A valine in a loop of Pelistega indica lysozyme, the first of an adjacent pair, lay at the heart of this site, where every helix of a 64-residue minibinder converged on it. All structures and binding effects described here came from computation, and none was measured.

Target sequence: MTHQTAVATSAEGIKFISRWEGFSAKPYRDVVGVPTIGFGATYYPNGKRVTLNDAPITKEQGIELLKHTVQDFEDAVNTYVTVTLNQNQFDAIVSFAYNVGIEAFKKSTLLKLLNKGQPYAAAQEFLKWNKAGGKSIAGLSNRRKAEKELFLR

Starting binder: QDFILNFLYSQIRRAMPQLKEKLRKEGISYIEEMAKIQKERFNLSDEQEEKFKKKMEEILKEVQ

A model of the two together, with the target as the first chain:
Amino acid sequence: MTHQTAVATSAEGIKFISRWEGFSAKPYRDVVGVPTIGFGATYYPNGKRVTLNDAPITKEQGIELLKHTVQDFEDAVNTYVTVTLNQNQFDAIVSFAYNVGIEAFKKSTLLKLLNKGQPYAAAQEFLKWNKAGGKSIAGLSNRRKAEKELFLR
Amino acid sequence: QDFILNFLYSQIRRAMPQLKEKLRKEGISYIEEMAKIQKERFNLSDEQEEKFKKKMEEILKEVQ
């Protein structure tokens, strides 16, 4: 049994997130018009915003960029989770926050249960986050199941 | 099965608060503009474009 407290996403966690986010080598507008590249990045590590005229990136560059992109979500998990997480739990929660957004994560029953020391009950909450516009989406349901499985590993 | 639509739906989920605000302010005209943008970017079929628009319209109803 490991005593490790995880505060950063593992390499395996980054790969996990990349499998669900899809990859774009070229910049594109997301559904709210924000220039985006790679696995969902809107900023580069130097702080510059992505622009639609930016040069394409490789998948490997996209993974490196994702490591930087998730840092805001790692910070949110480290700020709002008040209990110790193992690496699998940390990676799963970062993946969740990355997809649903920091504000939704902060307000989630998942976070409340986790902070009450009820990780099994919190794990069930992943499954509820499977809708866009009021209807279940198979891709979101599959991602939530995979996140729950990772969390409980 | 439709990986492009599932990708777009995942983006909708991620950006939901910001998307609701744009829809509240601009309504149907935003949906038409964004559907054209995504159709061009991802080479959506007419059917895929229509499914995307309907999803956005469902969300618009939530903010009206």
């Amino acid at each position: 049994m490991t005593h490790q407290t995880a505060v950063a996403t593992s390499a395996e966690g980054i790969k996990f997130i990349s499998r669900w986010e899809g990859f774009s080598a070229k910049p594109y507008r997301d559904v709210v018009g924000v220039p985006t590249i790679g696995f969902g990045a809107t900023y580069y590590p130097n702080g510059k915003r992505v622009t639609l005229n930016d040069a394409p990136i490789t998948k490997e560059q996209g993974i490196e960029l994702l490591k930087h992109t998730v840092q805001d979500f790692e910070d949110a998990v480290n700020t709002y989770v008040t209990v110790t997480l193992n690496q699998n739990q940390f990676d799963a929660i970062v993946s969740f926050a990355y997809n649903v957004g920091i504000e939704a994560f902060k307000k989630s029953t998942l976070l409340k249960l986790l902070n009450k020391g009820q990780p099994y009950a919190a794990a069930q909450e992943f499954l509820k986050w499977n809708k866009a516009g009021g209807k279940s989406i198979a891709g979101l349901s599959n991602r939530r199941k995979a996140e729950k499985e990772l969390f409980l590993r | 099965q439709d990986f492009i639509l599932n990708f777009l739906y995942s983006q909708i989920r991620r950006a939901m608060p910001q998307l609701k605000e744009k829809l509240r302010k601009e309504g149907i005209s935003y949906i038409e503009e964004m559907a054209k943008i995504q159709k061009e970017r991802f080479n959506l079929s007419d059917e895929q474009e229509e499914k995307f628009k309907k999803k956005m319209e469902e969300i618009l109803k939530e903010v009206q």

That valine was the target's Val31. Each candidate carried a substitution in the binder and was compared with the incumbent, the best design up to that point.

## Candidate 1: Q38K

Predicted engagement of the target by the Q38K variant waned. Gln38, in binder helix 2, had hydrogen-bonded to the backbone of target Arg29. The lysine variant could not be placed reliably, so repulsion from Arg29 was only a possible cause.

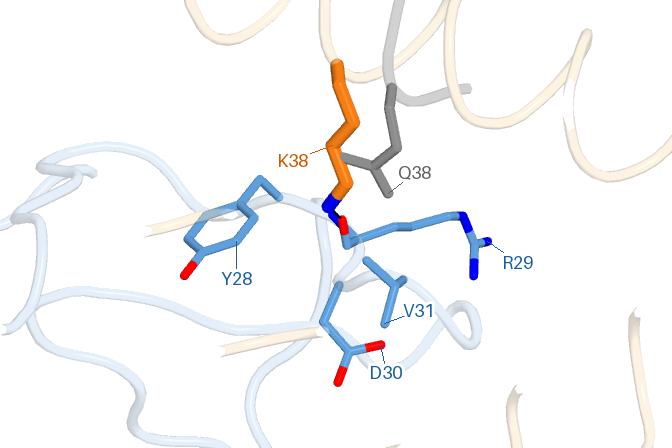
Q38K beside target Tyr28, Arg29, Asp30 and Val31, with the old side chain gray, the new one orange and target residues blue. Dashes in these pictures mark polar contacts in a single prediction; a bond that most other predictions lack is treated as absent in the text.

## Candidate 2: Q38R

If tested, Q38R would be expected to come out behind the incumbent. Replacing the same glutamine again left the binding arrangement uncertain, suggesting that a long, positive side chain suited this spot poorly.

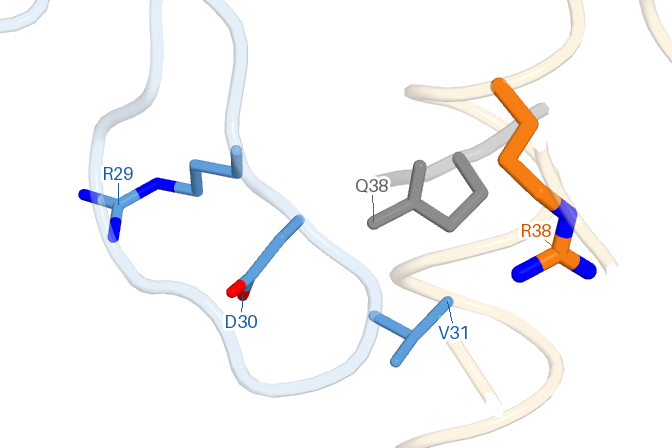
Q38R beside target Arg29, Asp30 and Val31.

## Candidate 3: M34Q

With M34Q introduced, predicted affinity fell. Met34, in binder helix 2, had rested against target Val31. The variant yielded no dependable geometry, but a polar amide was plausibly a poorer partner for valine.

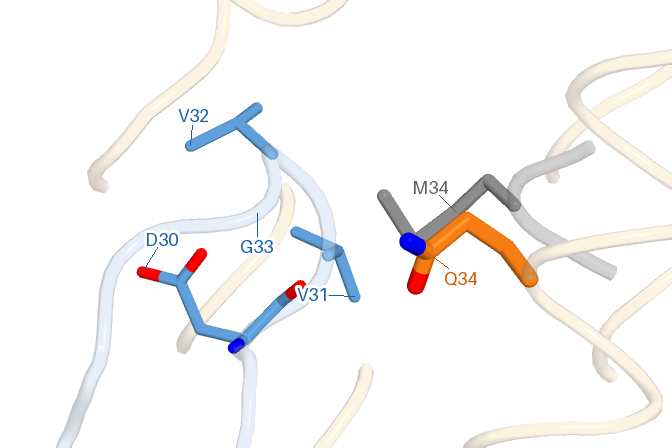
M34Q near target Val31 and Val32.

## Candidate 4: R13M

The R13M binder was predicted to hold the target more tightly. Arg13, in helix 1, had leaned on target Trp129; methionine instead settled against Asn99, Val100 and Leu140, while binder Met16 gained contact with target Ala132. A flexible, uncharged chain apparently suited this largely nonpolar patch. R13M was carried forward.

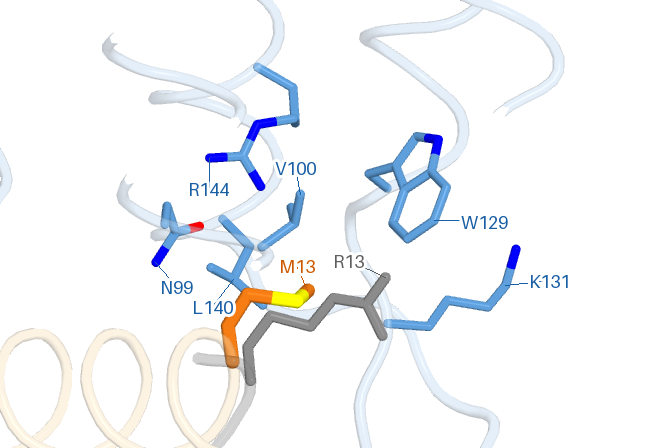
R13M among target Asn99, Val100, Trp129 and Leu140.

## Candidate 5: M13T

The takeaway for M13T was that predicted binding deteriorated. Threonine hydrogen-bonded to the backbone of target Lys131 but gave up methionine's packing on Asn99, Val100 and Leu140. Bonds gained elsewhere did not compensate, perhaps because the short side chain left the patch uncovered.

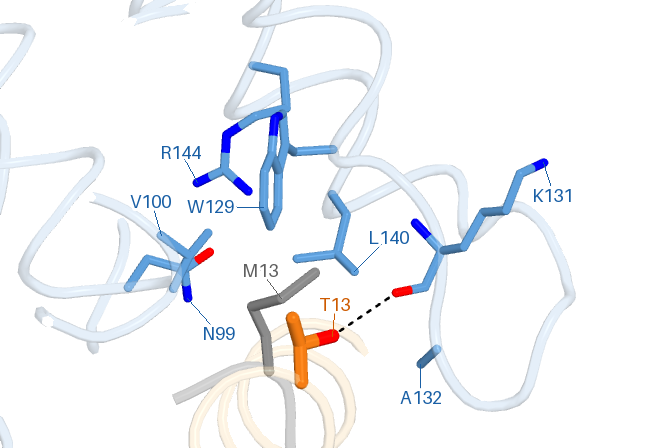
M13T near target Val100, Lys131 and Leu140.

## Candidate 6: Q38H

Following Q38H, the complex showed greatly improved binding in the model. Histidine traded glutamine's bond to the target's Arg29 backbone for packing against Tyr28, Asp30 and Val31. Among other shifts, binder Arg14 gained a bond to the backbone of target Tyr98. A compact, mostly neutral ring seemed to fit where long cations had not, and Q38H was kept.

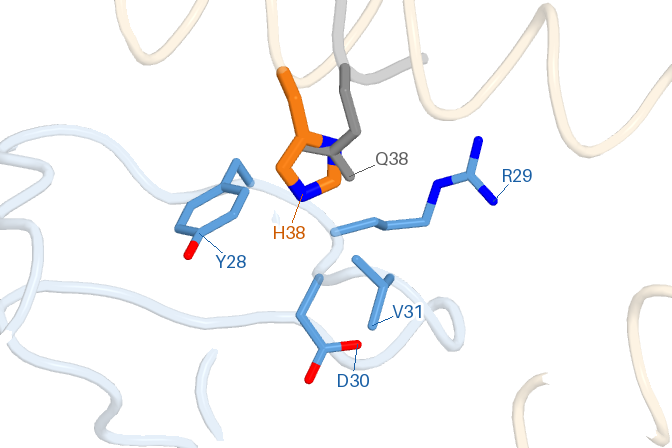
Q38H against target Tyr28, Asp30 and Val31.

## Candidate 7: R41K

Computed engagement by the R41K variant weakened. Arg41, in binder helix 2, had lain against target Ser24, Tyr28 and the similarly charged Lys26. Lysine kept the Tyr28 contact and hydrogen-bonded to Ser24 and the Lys26 backbone, so local contacts did not explain the decline. Elsewhere, binder Phe3 and Tyr30 lost packing.

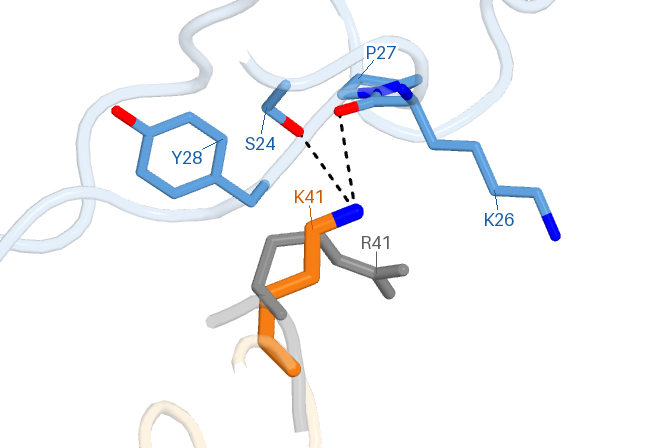
R41K beside target Ser24, Lys26 and Tyr28.

## Candidate 8: N6Y

If tested, N6Y would be expected to finish ahead of the incumbent. Asn6, in binder helix 1, had touched target Ile137 and Gly139. Tyrosine packed against Trp20, Gly139 and Leu140 and hydrogen-bonded to the Trp20 backbone, probably benefiting from a broad ring with a polar tip. This candidate became the incumbent.

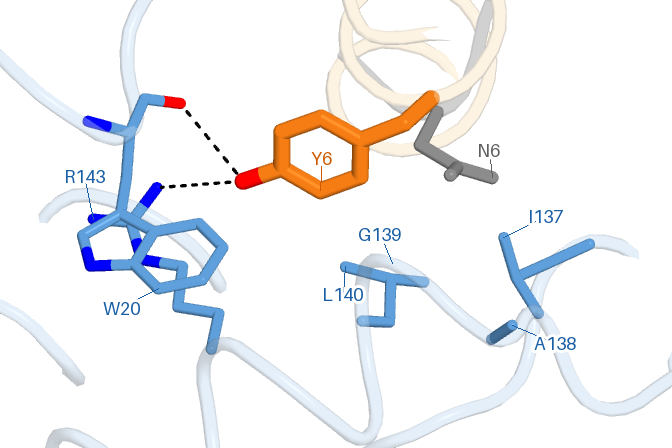
N6Y among target Trp20, Ile137, Gly139 and Leu140.

## Candidate 9: Y6R

With Y6R introduced, predicted affinity fell sharply. Arginine still touched target Trp20 and bonded to the Arg19 backbone, but lost tyrosine's contacts with Gly139 and Leu140 and its bond to Trp20. Losing the ring while bringing positive charge near target Arg19 and Arg143 may have been the cost.

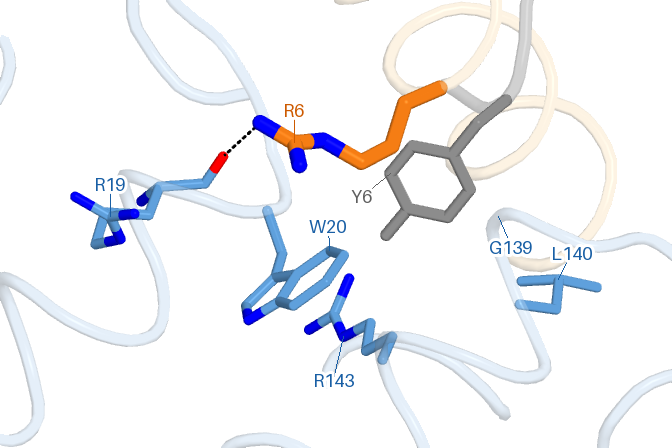
Y6R near target Arg19, Trp20, Leu140 and Arg143.

## Candidate 10: M13I

The M13I binder was predicted to grip more loosely. Methionine had spanned target Val100, Trp129 and Leu140 in the incumbent, whereas isoleucine reached only Leu140. Nonpolar character alone seemed insufficient: like threonine, isoleucine branches near the backbone and has less reach.

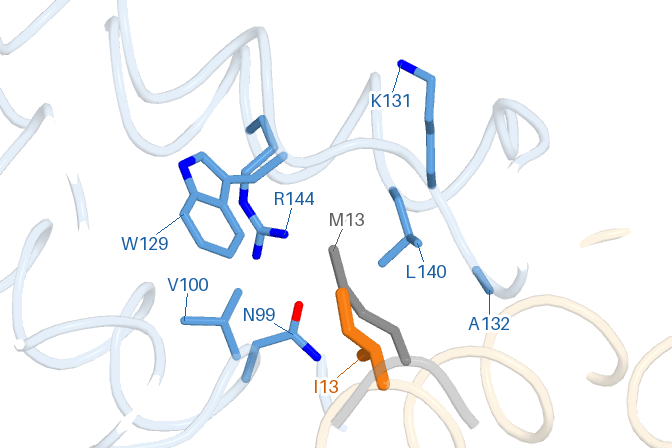
M13I near target Val100, Trp129 and Leu140.

## Candidate 11: F7M

For F7M, the verdict was that modelled binding held about steady. Phe7, in binder helix 1, had covered target Glu21 and Gly22; methionine only grazed them and Tyr28. The ring appeared dispensable, though new target contacts from binder Met13 and Arg14 may have offset its loss. The incumbent stood.

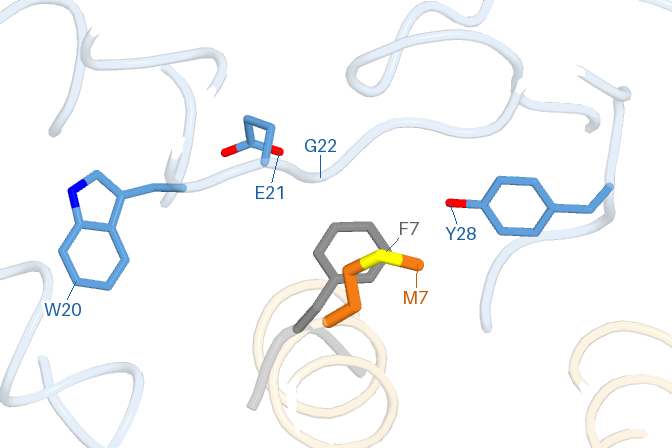
F7M beside target Glu21, Gly22 and Tyr28.

## Candidate 12: R41K

Following R41K, now on the Tyr6 background, predicted binding was essentially unchanged. Lysine preserved arginine's hydrogen bond to target Ser24 and its packing on Tyr28, while leaving Lys26. The contrast with candidate 7 suggested that the effect depended on context. Arg41 stayed.

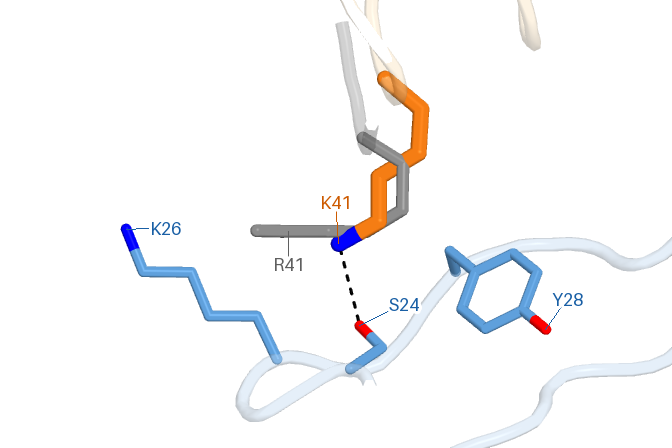
R41K beside target Ser24, Lys26 and Tyr28.

## Candidate 13: S10N

Modelled engagement by the S10N variant persisted much as before. Ser10, in binder helix 1, had only brushed target Asn99 and Leu140; asparagine hydrogen-bonded to Glu21, Asn99 and Arg143. These bonds may merely have replaced bonds to water, and binder Arg14 lost its link to target Tyr98. S10N was not retained.

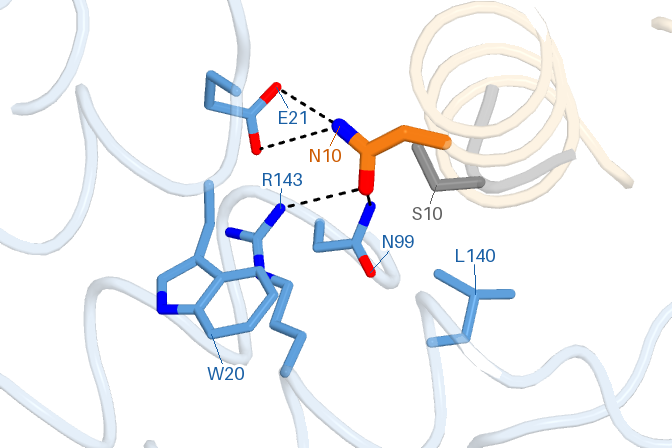
S10N among target Glu21, Asn99 and Arg143.

## Candidate 14: A15S

If tested, A15S would be expected to run about level with the incumbent. Alanine and serine at this helix 1 position both rested on target Val32, and the added hydroxyl found no bonding partner on the target. Ala15 remained.

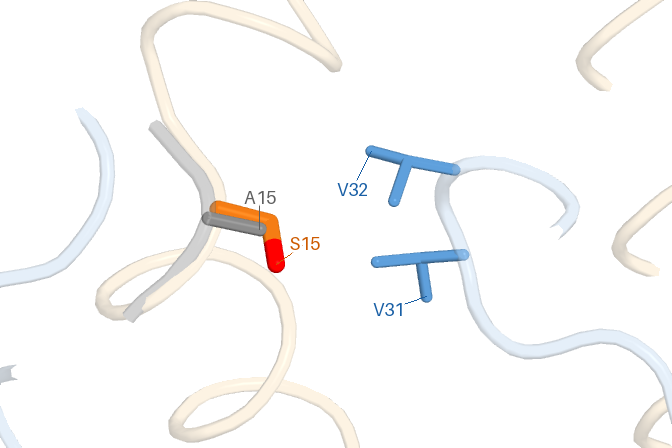
A15S beside target Val31 and Val32.

## Candidate 15: Y30D

With Y30D introduced, computed affinity dropped. Tyr30, in binder helix 2, had packed against target Val32 and hydrogen-bonded to the backbones of Val31 and Gly33. Aspartate made no lasting contact, presumably being too short to reach the loop and too polar to cover it.

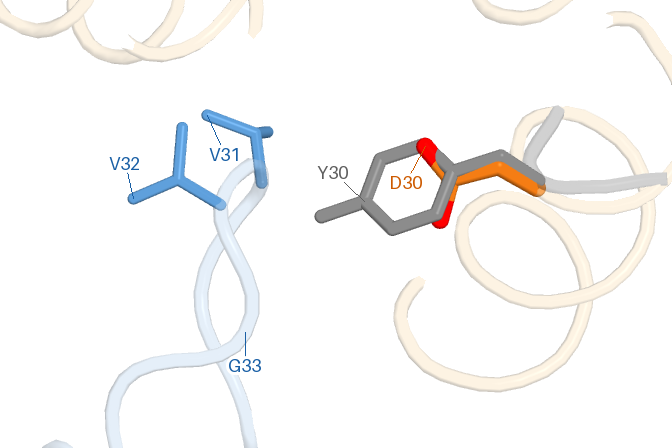
Y30D near target Val31, Val32 and Gly33.

## Candidate 16: R41L

The R41L binder was predicted to bind more loosely. Leucine kept the packing on target Tyr28 but lost the Ser24 hydrogen bond and the Lys26 contact. Removing the like charge near Lys26 brought no net benefit, suggesting that a long chain with a polar end mattered more.

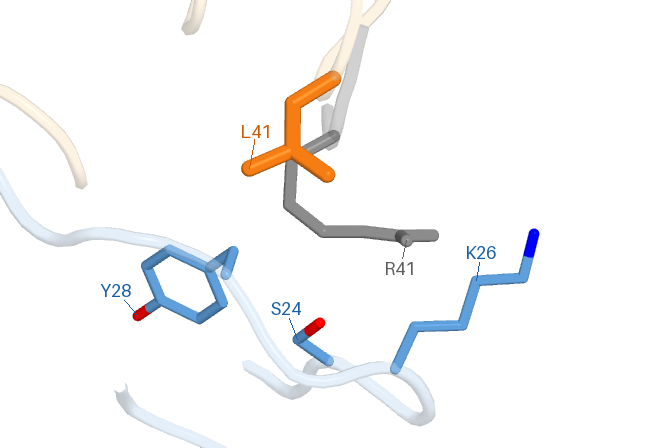
R41L beside target Ser24, Lys26 and Tyr28.

## Candidate 17: A15K

The upshot for A15K was that predicted binding held about steady. Lysine kept alanine's contact with target Val32 and added packing on Val31 and a salt bridge to Asp30. The cost of desolvating and ordering a flexible lysine may have cancelled the gain. The incumbent stayed.

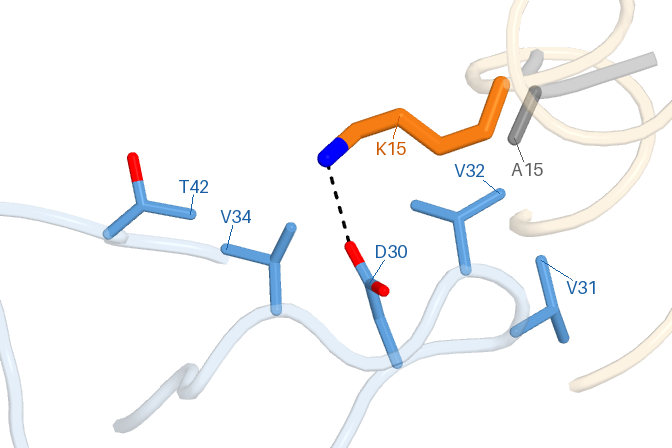
A15K near target Asp30, Val31 and Val32.

## Candidate 18: Q11H

Following Q11H, the complex showed impaired binding in the model. Gln11, in binder helix 1, had hydrogen-bonded to target Tyr28 and lain against Asp30 and Val31. Histidine merely skimmed Tyr28 and Val31, and binder Arg41 and Lys55 lost hydrogen bonds to the target. The stiffer ring probably could not reproduce glutamine's fit.

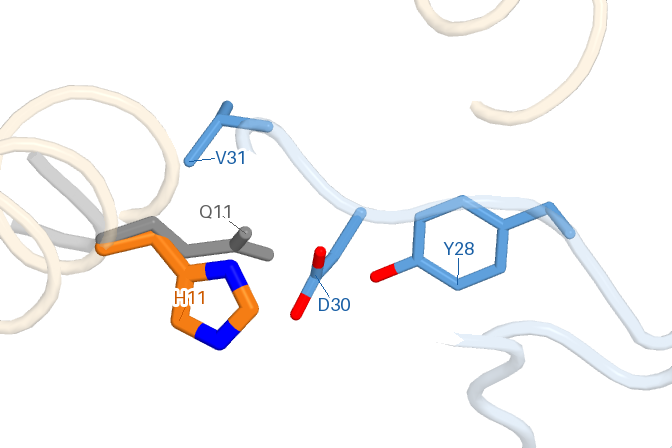
Q11H near target Tyr28, Asp30 and Val31.

## Candidate 19: L19M

Predicted engagement by the L19M variant waned. Leu19, in binder helix 1, had made only glancing contact with target Val31 and Val32, whereas methionine packed against Val31. The contacts did not account for this result.

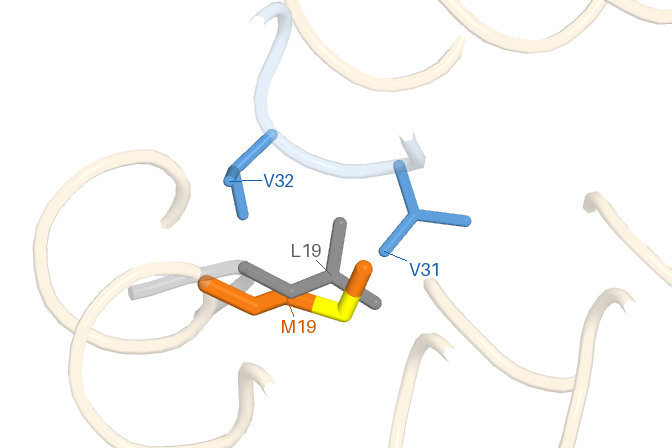
L19M beside target Val31 and Val32.

## The resulting design

The best design was candidate 8, carrying N6Y+R13M+Q38H. It had a confidently modelled interface and was predicted to bind far better than the starting binder.

Final binder: QDFILYFLYSQIMRAMPQLKEKLRKEGISYIEEMAKIHKERFNLSDEQEEKFKKKMEEILKEVQ

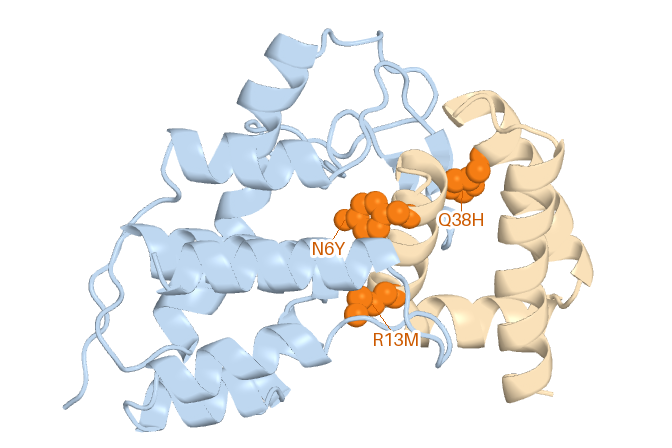
The final complex, with the target pale blue, the binder pale orange and the side chains changed by N6Y+R13M+Q38H as orange spheres.

## What the target wanted

Around the target's Tyr28 to Gly33 stretch, the predictions favored close packing supported by well-placed hydrogen bonds. On the binder, that meant a compact histidine ring at 38, nonpolar methionine at 34, a glutamine amide at 11 and a tyrosine at 30 reaching the loop backbone. Position 41 preferred a long hydrogen-bond donor toward target Ser24, with arginine safer than lysine.

Across the site, they favored tyrosine at binder position 6, against target Trp20, Gly139 and Leu140, and long, unbranched methionine at 13, against Val100, Trp129 and Leu140. Binder positions 7, 10 and 15 tolerated the substitutions tried, without gaining from them.

The predictions argued against long cations at 6 and 38, arginine or shorter branched residues at 13, glutamine at 34, aspartate at 30, leucine at 41, histidine at 11 and methionine at 19. Extra hydrogen bonds or a salt bridge did not suffice on their own; each predicted gain came with new packing against the target's nonpolar or aromatic residues.